Interviewer: A tryptophan in a surface loop marks this site on the target, a type I restriction modification DNA specificity domain-containing protein from Bacteroidales.

The target sequence is: MLRLKDICQLIDGEKRNGKGICLDAKYLRGKSSATIVEKGKFVYAGDNIILVDGENSGEVFTVPQDGYMGSTFKQLWLSSAIWKPYILAFILFYKEDLRNSKRGAAIPHLNKELFYNLPIGIPPYQEQQRIAERINELSQLLK

The starting minibinder, 90 residues long, is: MRKAKLIVSFTNEGPDARIFGDFEVPDDISLADLKKEIKAAIRKIKSLGKRAENILKLLSEHEDEYVIRNGDPYEYDFFNGIDVRASLQN

What kind of evidence is there?

Designer: Every structure and every effect on binding here is computed, not measured. Each trial makes one or more swaps in the best binder so far, the incumbent, and is compared with it.

Interviewer: Take K5W. The binder's Lys5, on its first strand, lies against target Tyr44 and forms a salt bridge with target Asp66. What does tryptophan do?

Designer: It brings a large predicted loss, and the binder can no longer be placed reliably. Tryptophan removes the charge pairing, and its bulk probably fits poorly beside Tyr44.

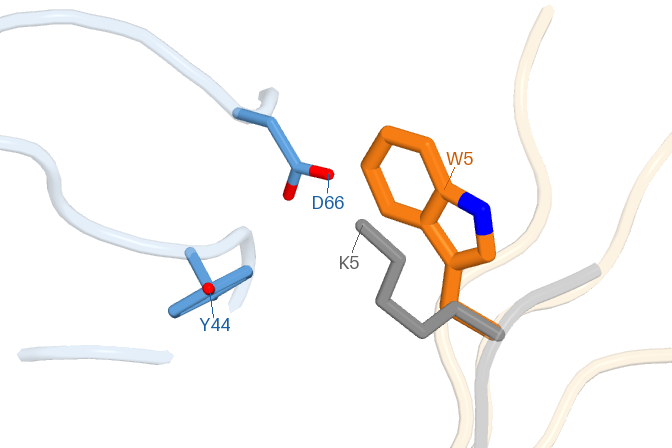
K5W overlaid on the earlier pose, with the old side chain gray, the new one orange, and target Tyr44 and Asp66 blue. Only one of the repeated predictions is pictured each time, with dashes for its possible hydrogen bonds; some don't hold up in repeat predictions, and the text doesn't count them.

Interviewer: What about G14W+P15N+R69Y? In a binder loop, Gly14 grazes target Trp77, and Pro15 rests on target Ile11 and Trp77. Arg69, on strand three, has no steady partner.

Designer: The set is computed to be strongly unfavorable. No dependable binding arrangement emerges. Losing the proline may matter, but the swaps cannot be separated.

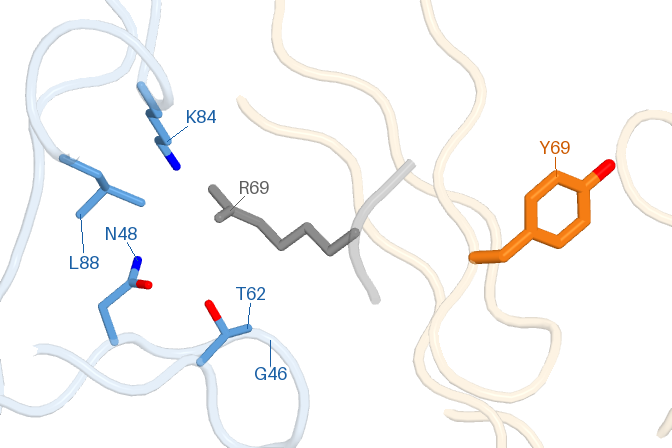
R69Y overlaid on the earlier pose, near target Gly46, Thr62 and Lys84.

Interviewer: P15M+R85K changes that proline along with Arg85 on strand five, which hydrogen-bonds to the target's Ala45 backbone, touches Gly46 and pairs with Asp47, close to the like-charged Lys84.

Designer: This is predicted to destabilize the complex severely, leaving its geometry uncertain. Lysine keeps the charge but lacks arginine's broad array of hydrogen-bond donors. That could contribute, as could the altered loop.

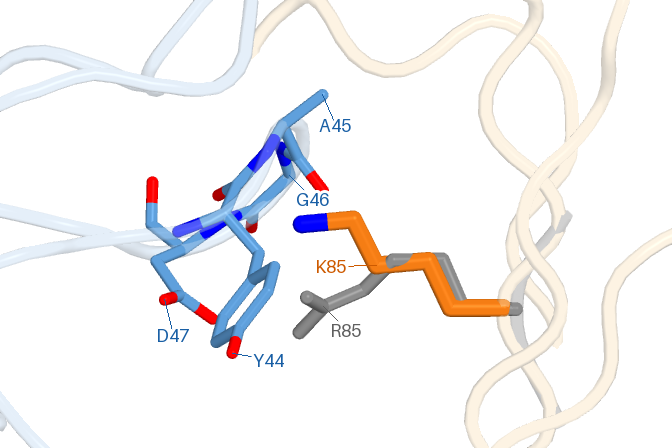
R85K overlaid on the earlier pose, beside target Ala45, Gly46 and Asp47.

Interviewer: And F79Y+R85V+N90D? Besides the arginine, it replaces loop residue Phe79, which leans on the target's loop tryptophan, Trp83, and terminal Asn90, which brushes target Gln65.

Designer: The predicted loss is large, with no trustworthy placement. Valine cannot form the salt bridge to Asp47, a plausible cost, though the other swaps may share the blame.

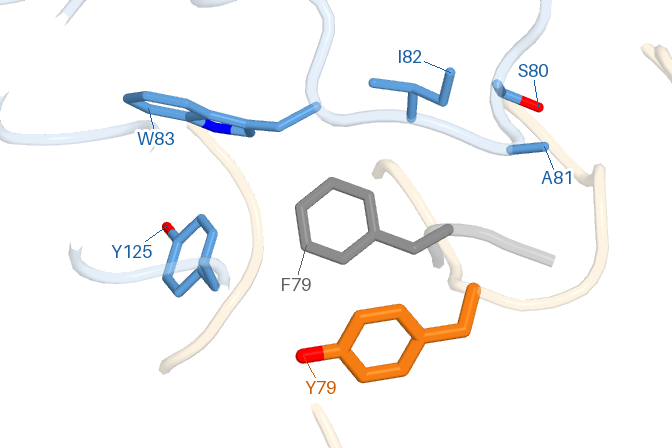
F79Y overlaid on the earlier pose, with target Ile82, Trp83 and Tyr125.

Interviewer: D16N+Y66D alters two binder loop residues, neither in steady contact with the target. How does it fare?

Designer: It gives a predicted gain and becomes the incumbent. The binder's new Asp66 sits against target Tyr125 and hydrogen-bonds to it, while binder Thr11 picks up target Ser79. Asn16 has no steady partner, so position 66 looks the likelier contributor, although this trial does not isolate it.

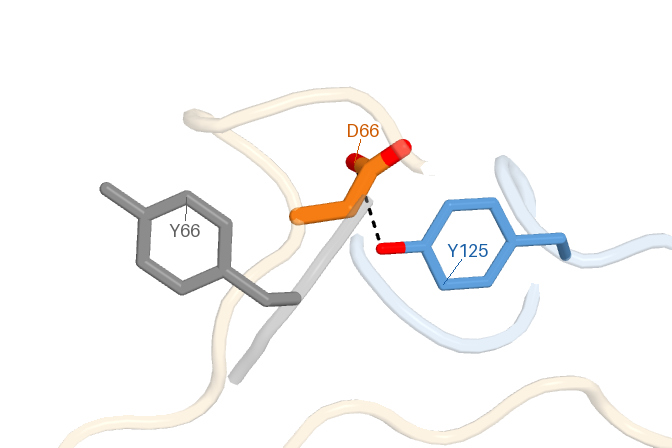
Y66D beside target Tyr125.

Interviewer: Consider D66L+E75L+F79I. Binder Asp66 holds Tyr125, and Glu75 on strand four pairs with target Lys84. Phe79 now touches target Ile82, Trp83 and Tyr125, and shares a backbone hydrogen bond with target Ser80.

Designer: Together they are computed to be highly unfavorable. The binder shifts, neither leucine keeps a contact, and Ile79 only skims Ser80. Binder Ile68 also leaves target Trp83 and Pro85. Removing polar links and an aromatic ring at once probably undermines this side of the interface.

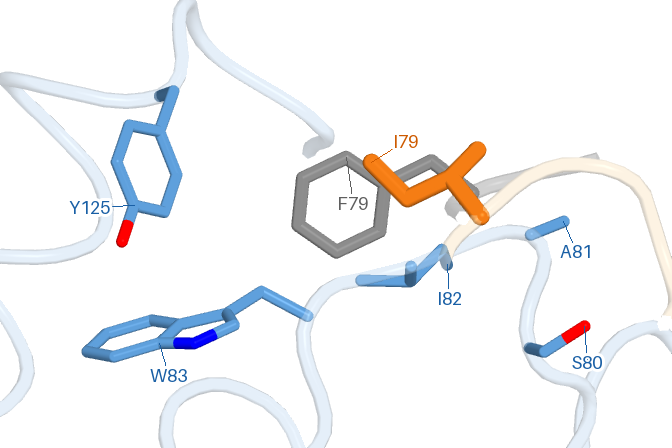
F79I with target Ser80, Ile82, Trp83 and Tyr125.

Interviewer: What does P15F do alone, replacing the proline that meets target Ile11 and Trp77?

Designer: It produces a large predicted loss, and the model cannot settle on a docking position. An aromatic ring might seem suited to that hydrophobic patch, but the loop probably depends on proline's compact shape or restricted backbone.

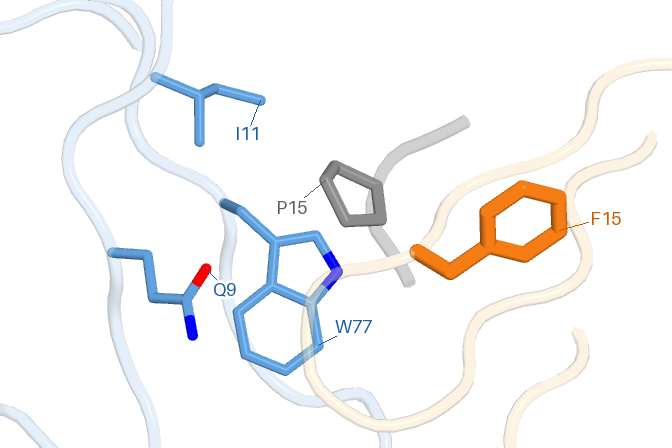
P15F near target Gln9, Ile11 and Trp77.

Interviewer: F20Y adds a hydroxyl to the strand-two ring that lies against target Tyr44.

Designer: That is predicted to destabilize the complex. Tyr20 still meets Tyr44, but binder Ile68 loses target Trp83, and binder Phe79 loses target Ile82. Accommodating the hydroxyl may disturb the fit farther away, though the local contact does not show how.

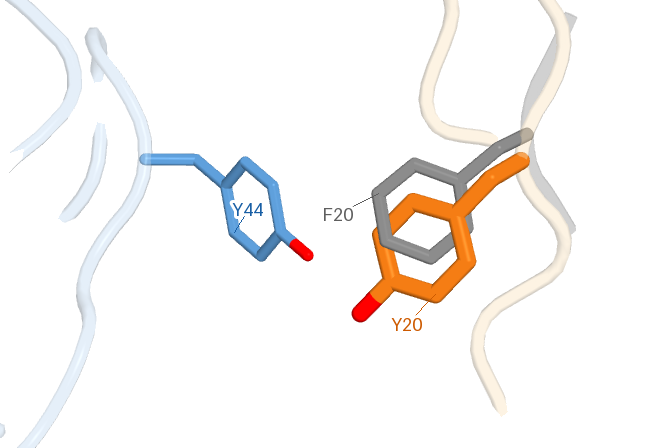
F20Y next to target Tyr44.

Interviewer: How about P15Y, putting tyrosine where proline touches target Ile11 and Trp77?

Designer: It is computed to be very unfavorable. Tyr15 hardly reaches Trp77 and lets go of Ile11, and binder Asp66 loses its hydrogen bond to Tyr125. As with phenylalanine, a large ring seems a poor substitute in this loop.

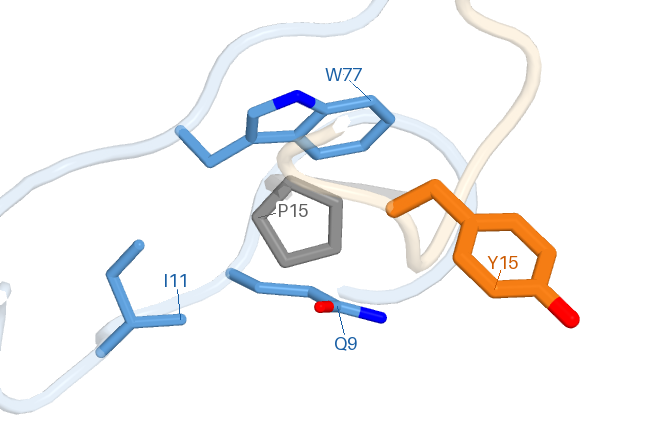
P15Y with target Gln9, Ile11 and Trp77.

Interviewer: F78Y+N80E flanks the binder's Phe79. Phe78 lightly touches target Ser80, and Asn80 bonds to that serine backbone to backbone.

Designer: A large predicted loss follows. The binder moves, neither new residue holds the target, and binder Thr11 loses target Trp77, Ser79 and Ser80, although Pro15 gains target Gln9. Side chains influence loop shape, which may explain how a backbone bond disappears.

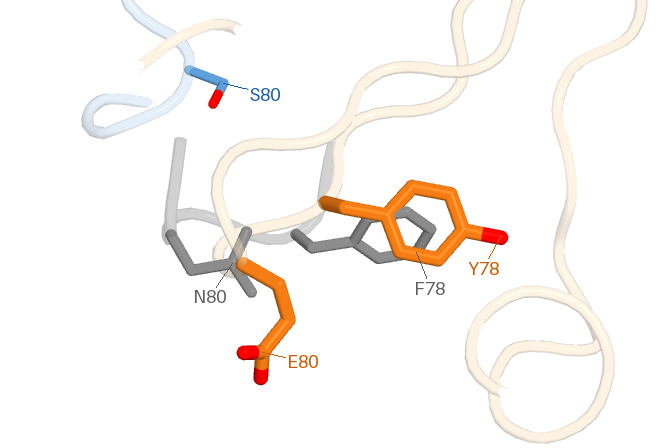
N80E and F78Y near target Ser80.

Interviewer: I7M+I68L exchanges hydrophobic residues. Ile7 on strand one contacts target Tyr44, and Ile68 on strand three contacts target Trp83 and Pro85.

Designer: The pair is predicted to destabilize the complex greatly. Both replacements keep those partners, and Leu68 adds target Lys84. However, binder Lys5 slips off Tyr44, and the hydrogen bond to Tyr125 goes. Isoleucine's branching near the backbone suits strands and may keep the surrounding contacts aligned.

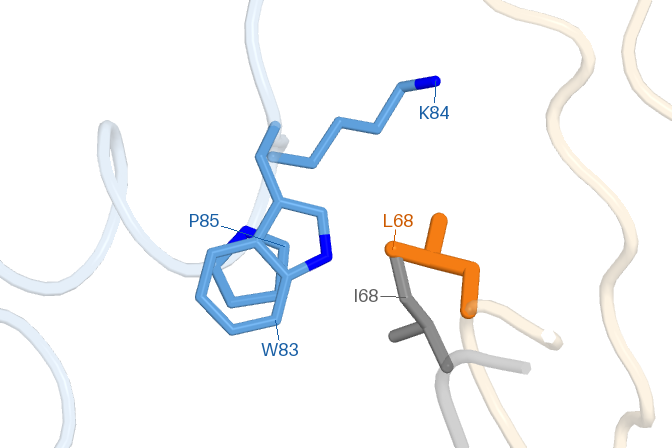
I68L against target Trp83, Lys84 and Pro85.

Interviewer: What of N80V alone, at the backbone bond to target Ser80?

Designer: It is a predicted loss. Val80 makes only glancing contact, and target Lys84 loses its salt bridge with binder Asp83 while settling against binder Glu75. Asparagine adopts turn conformations that valine resists, a likely reason to keep it.

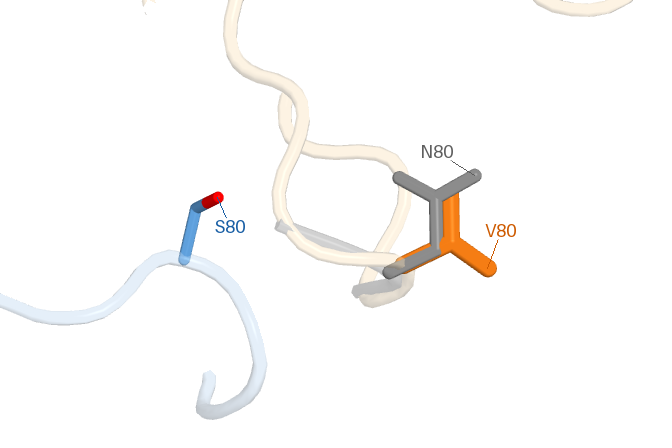
N80V beside target Ser80.

Interviewer: D66E lengthens the binder aspartate that touches and hydrogen-bonds to target Tyr125.

Designer: The swap is computed to be unfavorable. Glutamate stays against the tyrosine but loses the hydrogen bond. Since the charge is unchanged, the carboxylate's exact reach appears to matter.

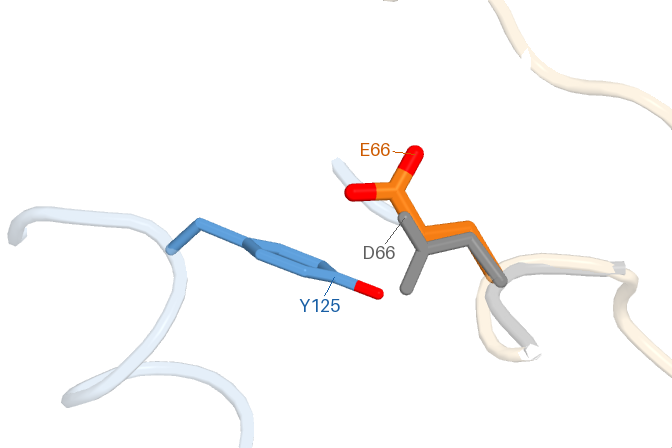
D66E beside target Tyr125.

Interviewer: Take K5R+F79P+S87L. Lys5 meets target Tyr44 and Asp66, Phe79 nestles among target Ile82, Trp83 and Tyr125, and Ser87 on strand five brushes target Ala45.

Designer: The predicted loss is large, and no reliable complex forms in the model. Proline removes both the aromatic ring and a backbone hydrogen-bond donor, making it a suspect, though not an isolated one.

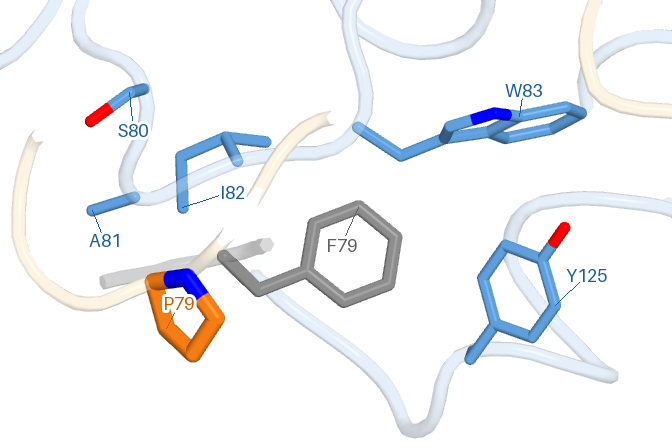
F79P with target Ser80, Ile82, Trp83 and Tyr125.

Interviewer: And P15L+P73Y+D83Q? Pro15 rests on target Ile11 and Trp77, Pro73 on strand four covers target Ala45 and Gly46, and Asp83 on strand five pairs with target Lys84.

Designer: This is computed to be strongly unfavorable. Leu15 keeps both partners, Tyr73 retains Gly46 and trades Ala45 for a hydrogen bond to Lys84, and Gln83 touches target Ser80 instead of making the salt bridge. Binder Asn70 loses target Thr62, and Arg85 loses a bond to the Gly46 backbone. Those losses or the missing loop proline could be responsible.

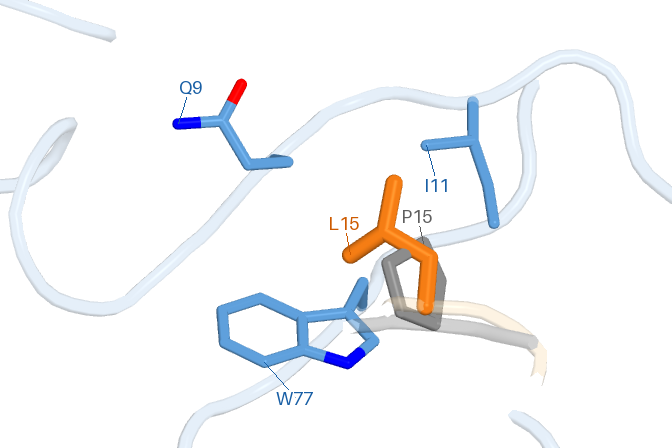
P15L near target Gln9, Ile11 and Trp77.

Interviewer: G14D+D66Y+F79G changes the glycine near target Trp77, the aspartate bonded to target Tyr125, and the phenylalanine on target Trp83.

Designer: It is predicted to destabilize the complex sharply, and the binder's position becomes uncertain. Giving up the aromatic ring and the carboxylate together plausibly leaves little to hold the Tyr125 region.

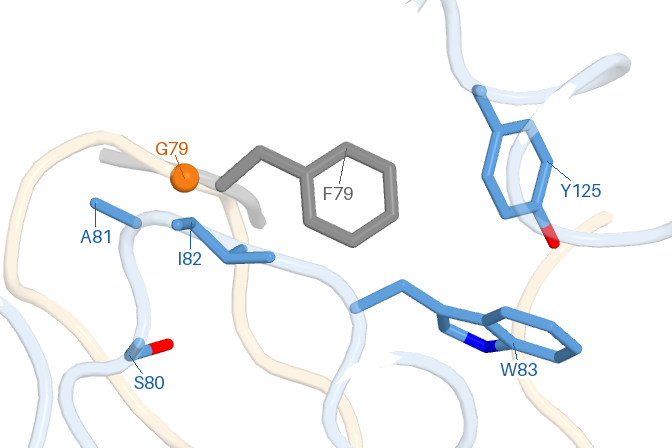
F79G overlaid on the earlier pose, with target Ile82, Trp83 and Tyr125.

Interviewer: D77Q replaces a strand-four aspartate that hydrogen-bonds to target Ser80. What happens?

Designer: It is predicted to stabilize the complex, and joins D16N+Y66D in the incumbent. Gln77 bonds to the backbone of target Ser80, Ile82 and Lys84 and lies against Trp83, although binder Thr11 loses Ser79. Glutamine reaches farther and can donate as well as accept hydrogen bonds, which probably suits this exposed backbone.

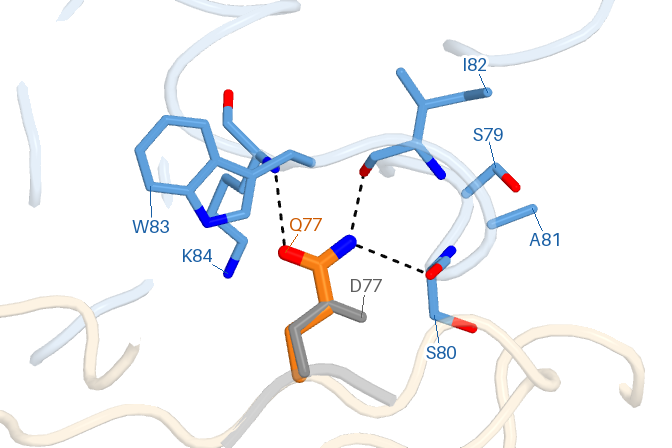
D77Q along target Ser80, Ile82, Trp83 and Lys84.

Interviewer: D72N neutralizes a binder loop residue with no lasting target contact.

Designer: Predicted binding is essentially unchanged, so the incumbent stays. Asn72 also finds no partner, and binder Asn70 loses target Thr62 at no evident cost. This charge seems to matter little.

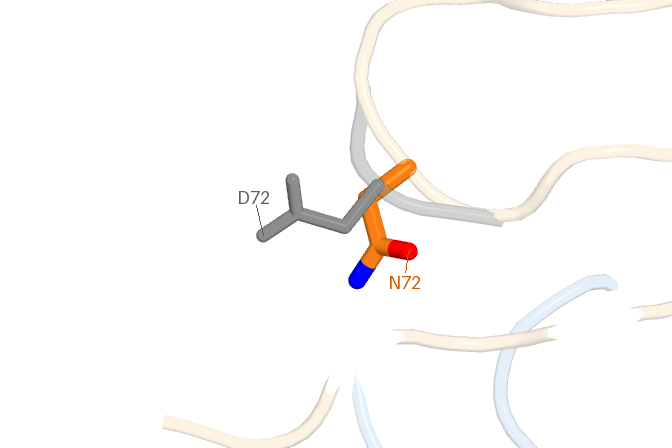
D72N, with no target residue close enough to draw.

Interviewer: What about G14M+P73I+D83T? Gly14 grazes target Trp77, Pro73 covers target Ala45 and Gly46, and Asp83 by now only brushes target Ser80.

Designer: The combination is a predicted gain and is carried forward. Met14 spreads across target Gln9, Ile11 and Trp77, while Pro15 gives up Trp77. Ile73 keeps the old contacts and adds target Pro64, Thr83 remains marginal, and binder Phe79 gains target Ala81. Broader hydrophobic contact is the likely benefit, but no single swap can take the credit.

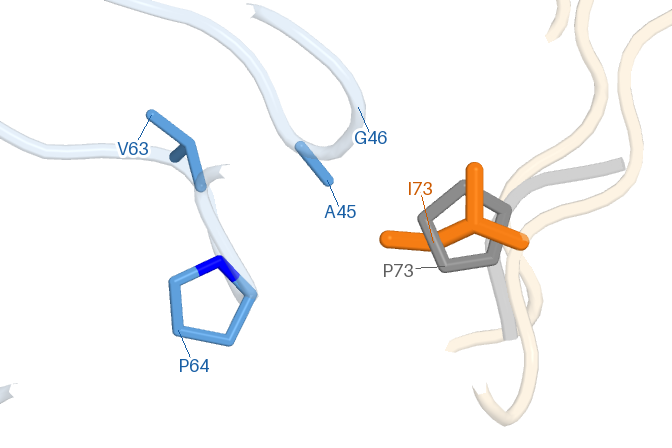
P73I with target Ala45, Gly46, Val63 and Pro64.

Interviewer: Which design comes out best overall?

Designer: The one carrying G14M+D16N+Y66D+P73I+D77Q+D83T, a large predicted gain over the start, with a confidently modelled interface.

Its sequence is: MRKAKLIVSFTNEMPNARIFGDFEVPDDISLADLKKEIKAAIRKIKSLGKRAENILKLLSEHEDEDVIRNGDIYEYQFFNGITVRASLQN

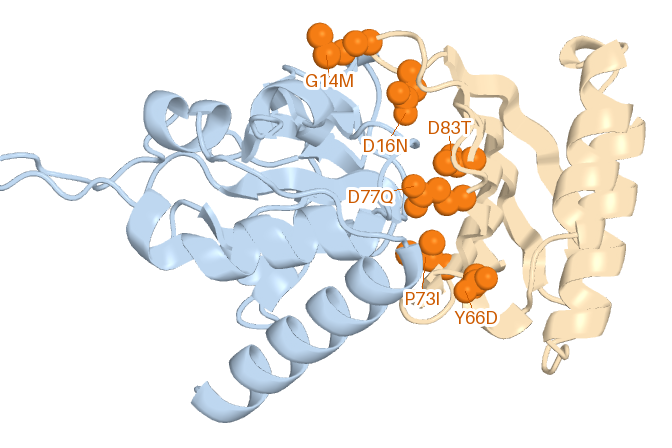
The whole final complex, with the target pale blue, the binder pale orange, and side chains that differ from the start as orange spheres.

Interviewer: So what does this target want from a binder?

Designer: Around target Trp83, the predictions favor the binder's hydrophobic Phe79 and Ile68, with Gln77 offering an amide to the target backbone. Nearby, they favor a short carboxylate at binder position 66 for target Tyr125. Across the site, binder Ile7 and Phe20 cover target Tyr44, while Met14 and Ile73, which arrive together, extend nonpolar contact toward target Trp77 and Pro64. The best design also keeps complementary charges: binder Lys5 for target Asp66, Arg18 and Arg85 for target Asp47, and Glu75 for target Lys84.

The predictions also favor keeping binder Pro15 and Asn80, probably for loop shape. They argue against aromatic rings at binder positions 5 and 15, and against assuming a similar side chain is harmless: even an added hydroxyl at position 20 or an extra methylene at 66 is computed to weaken binding.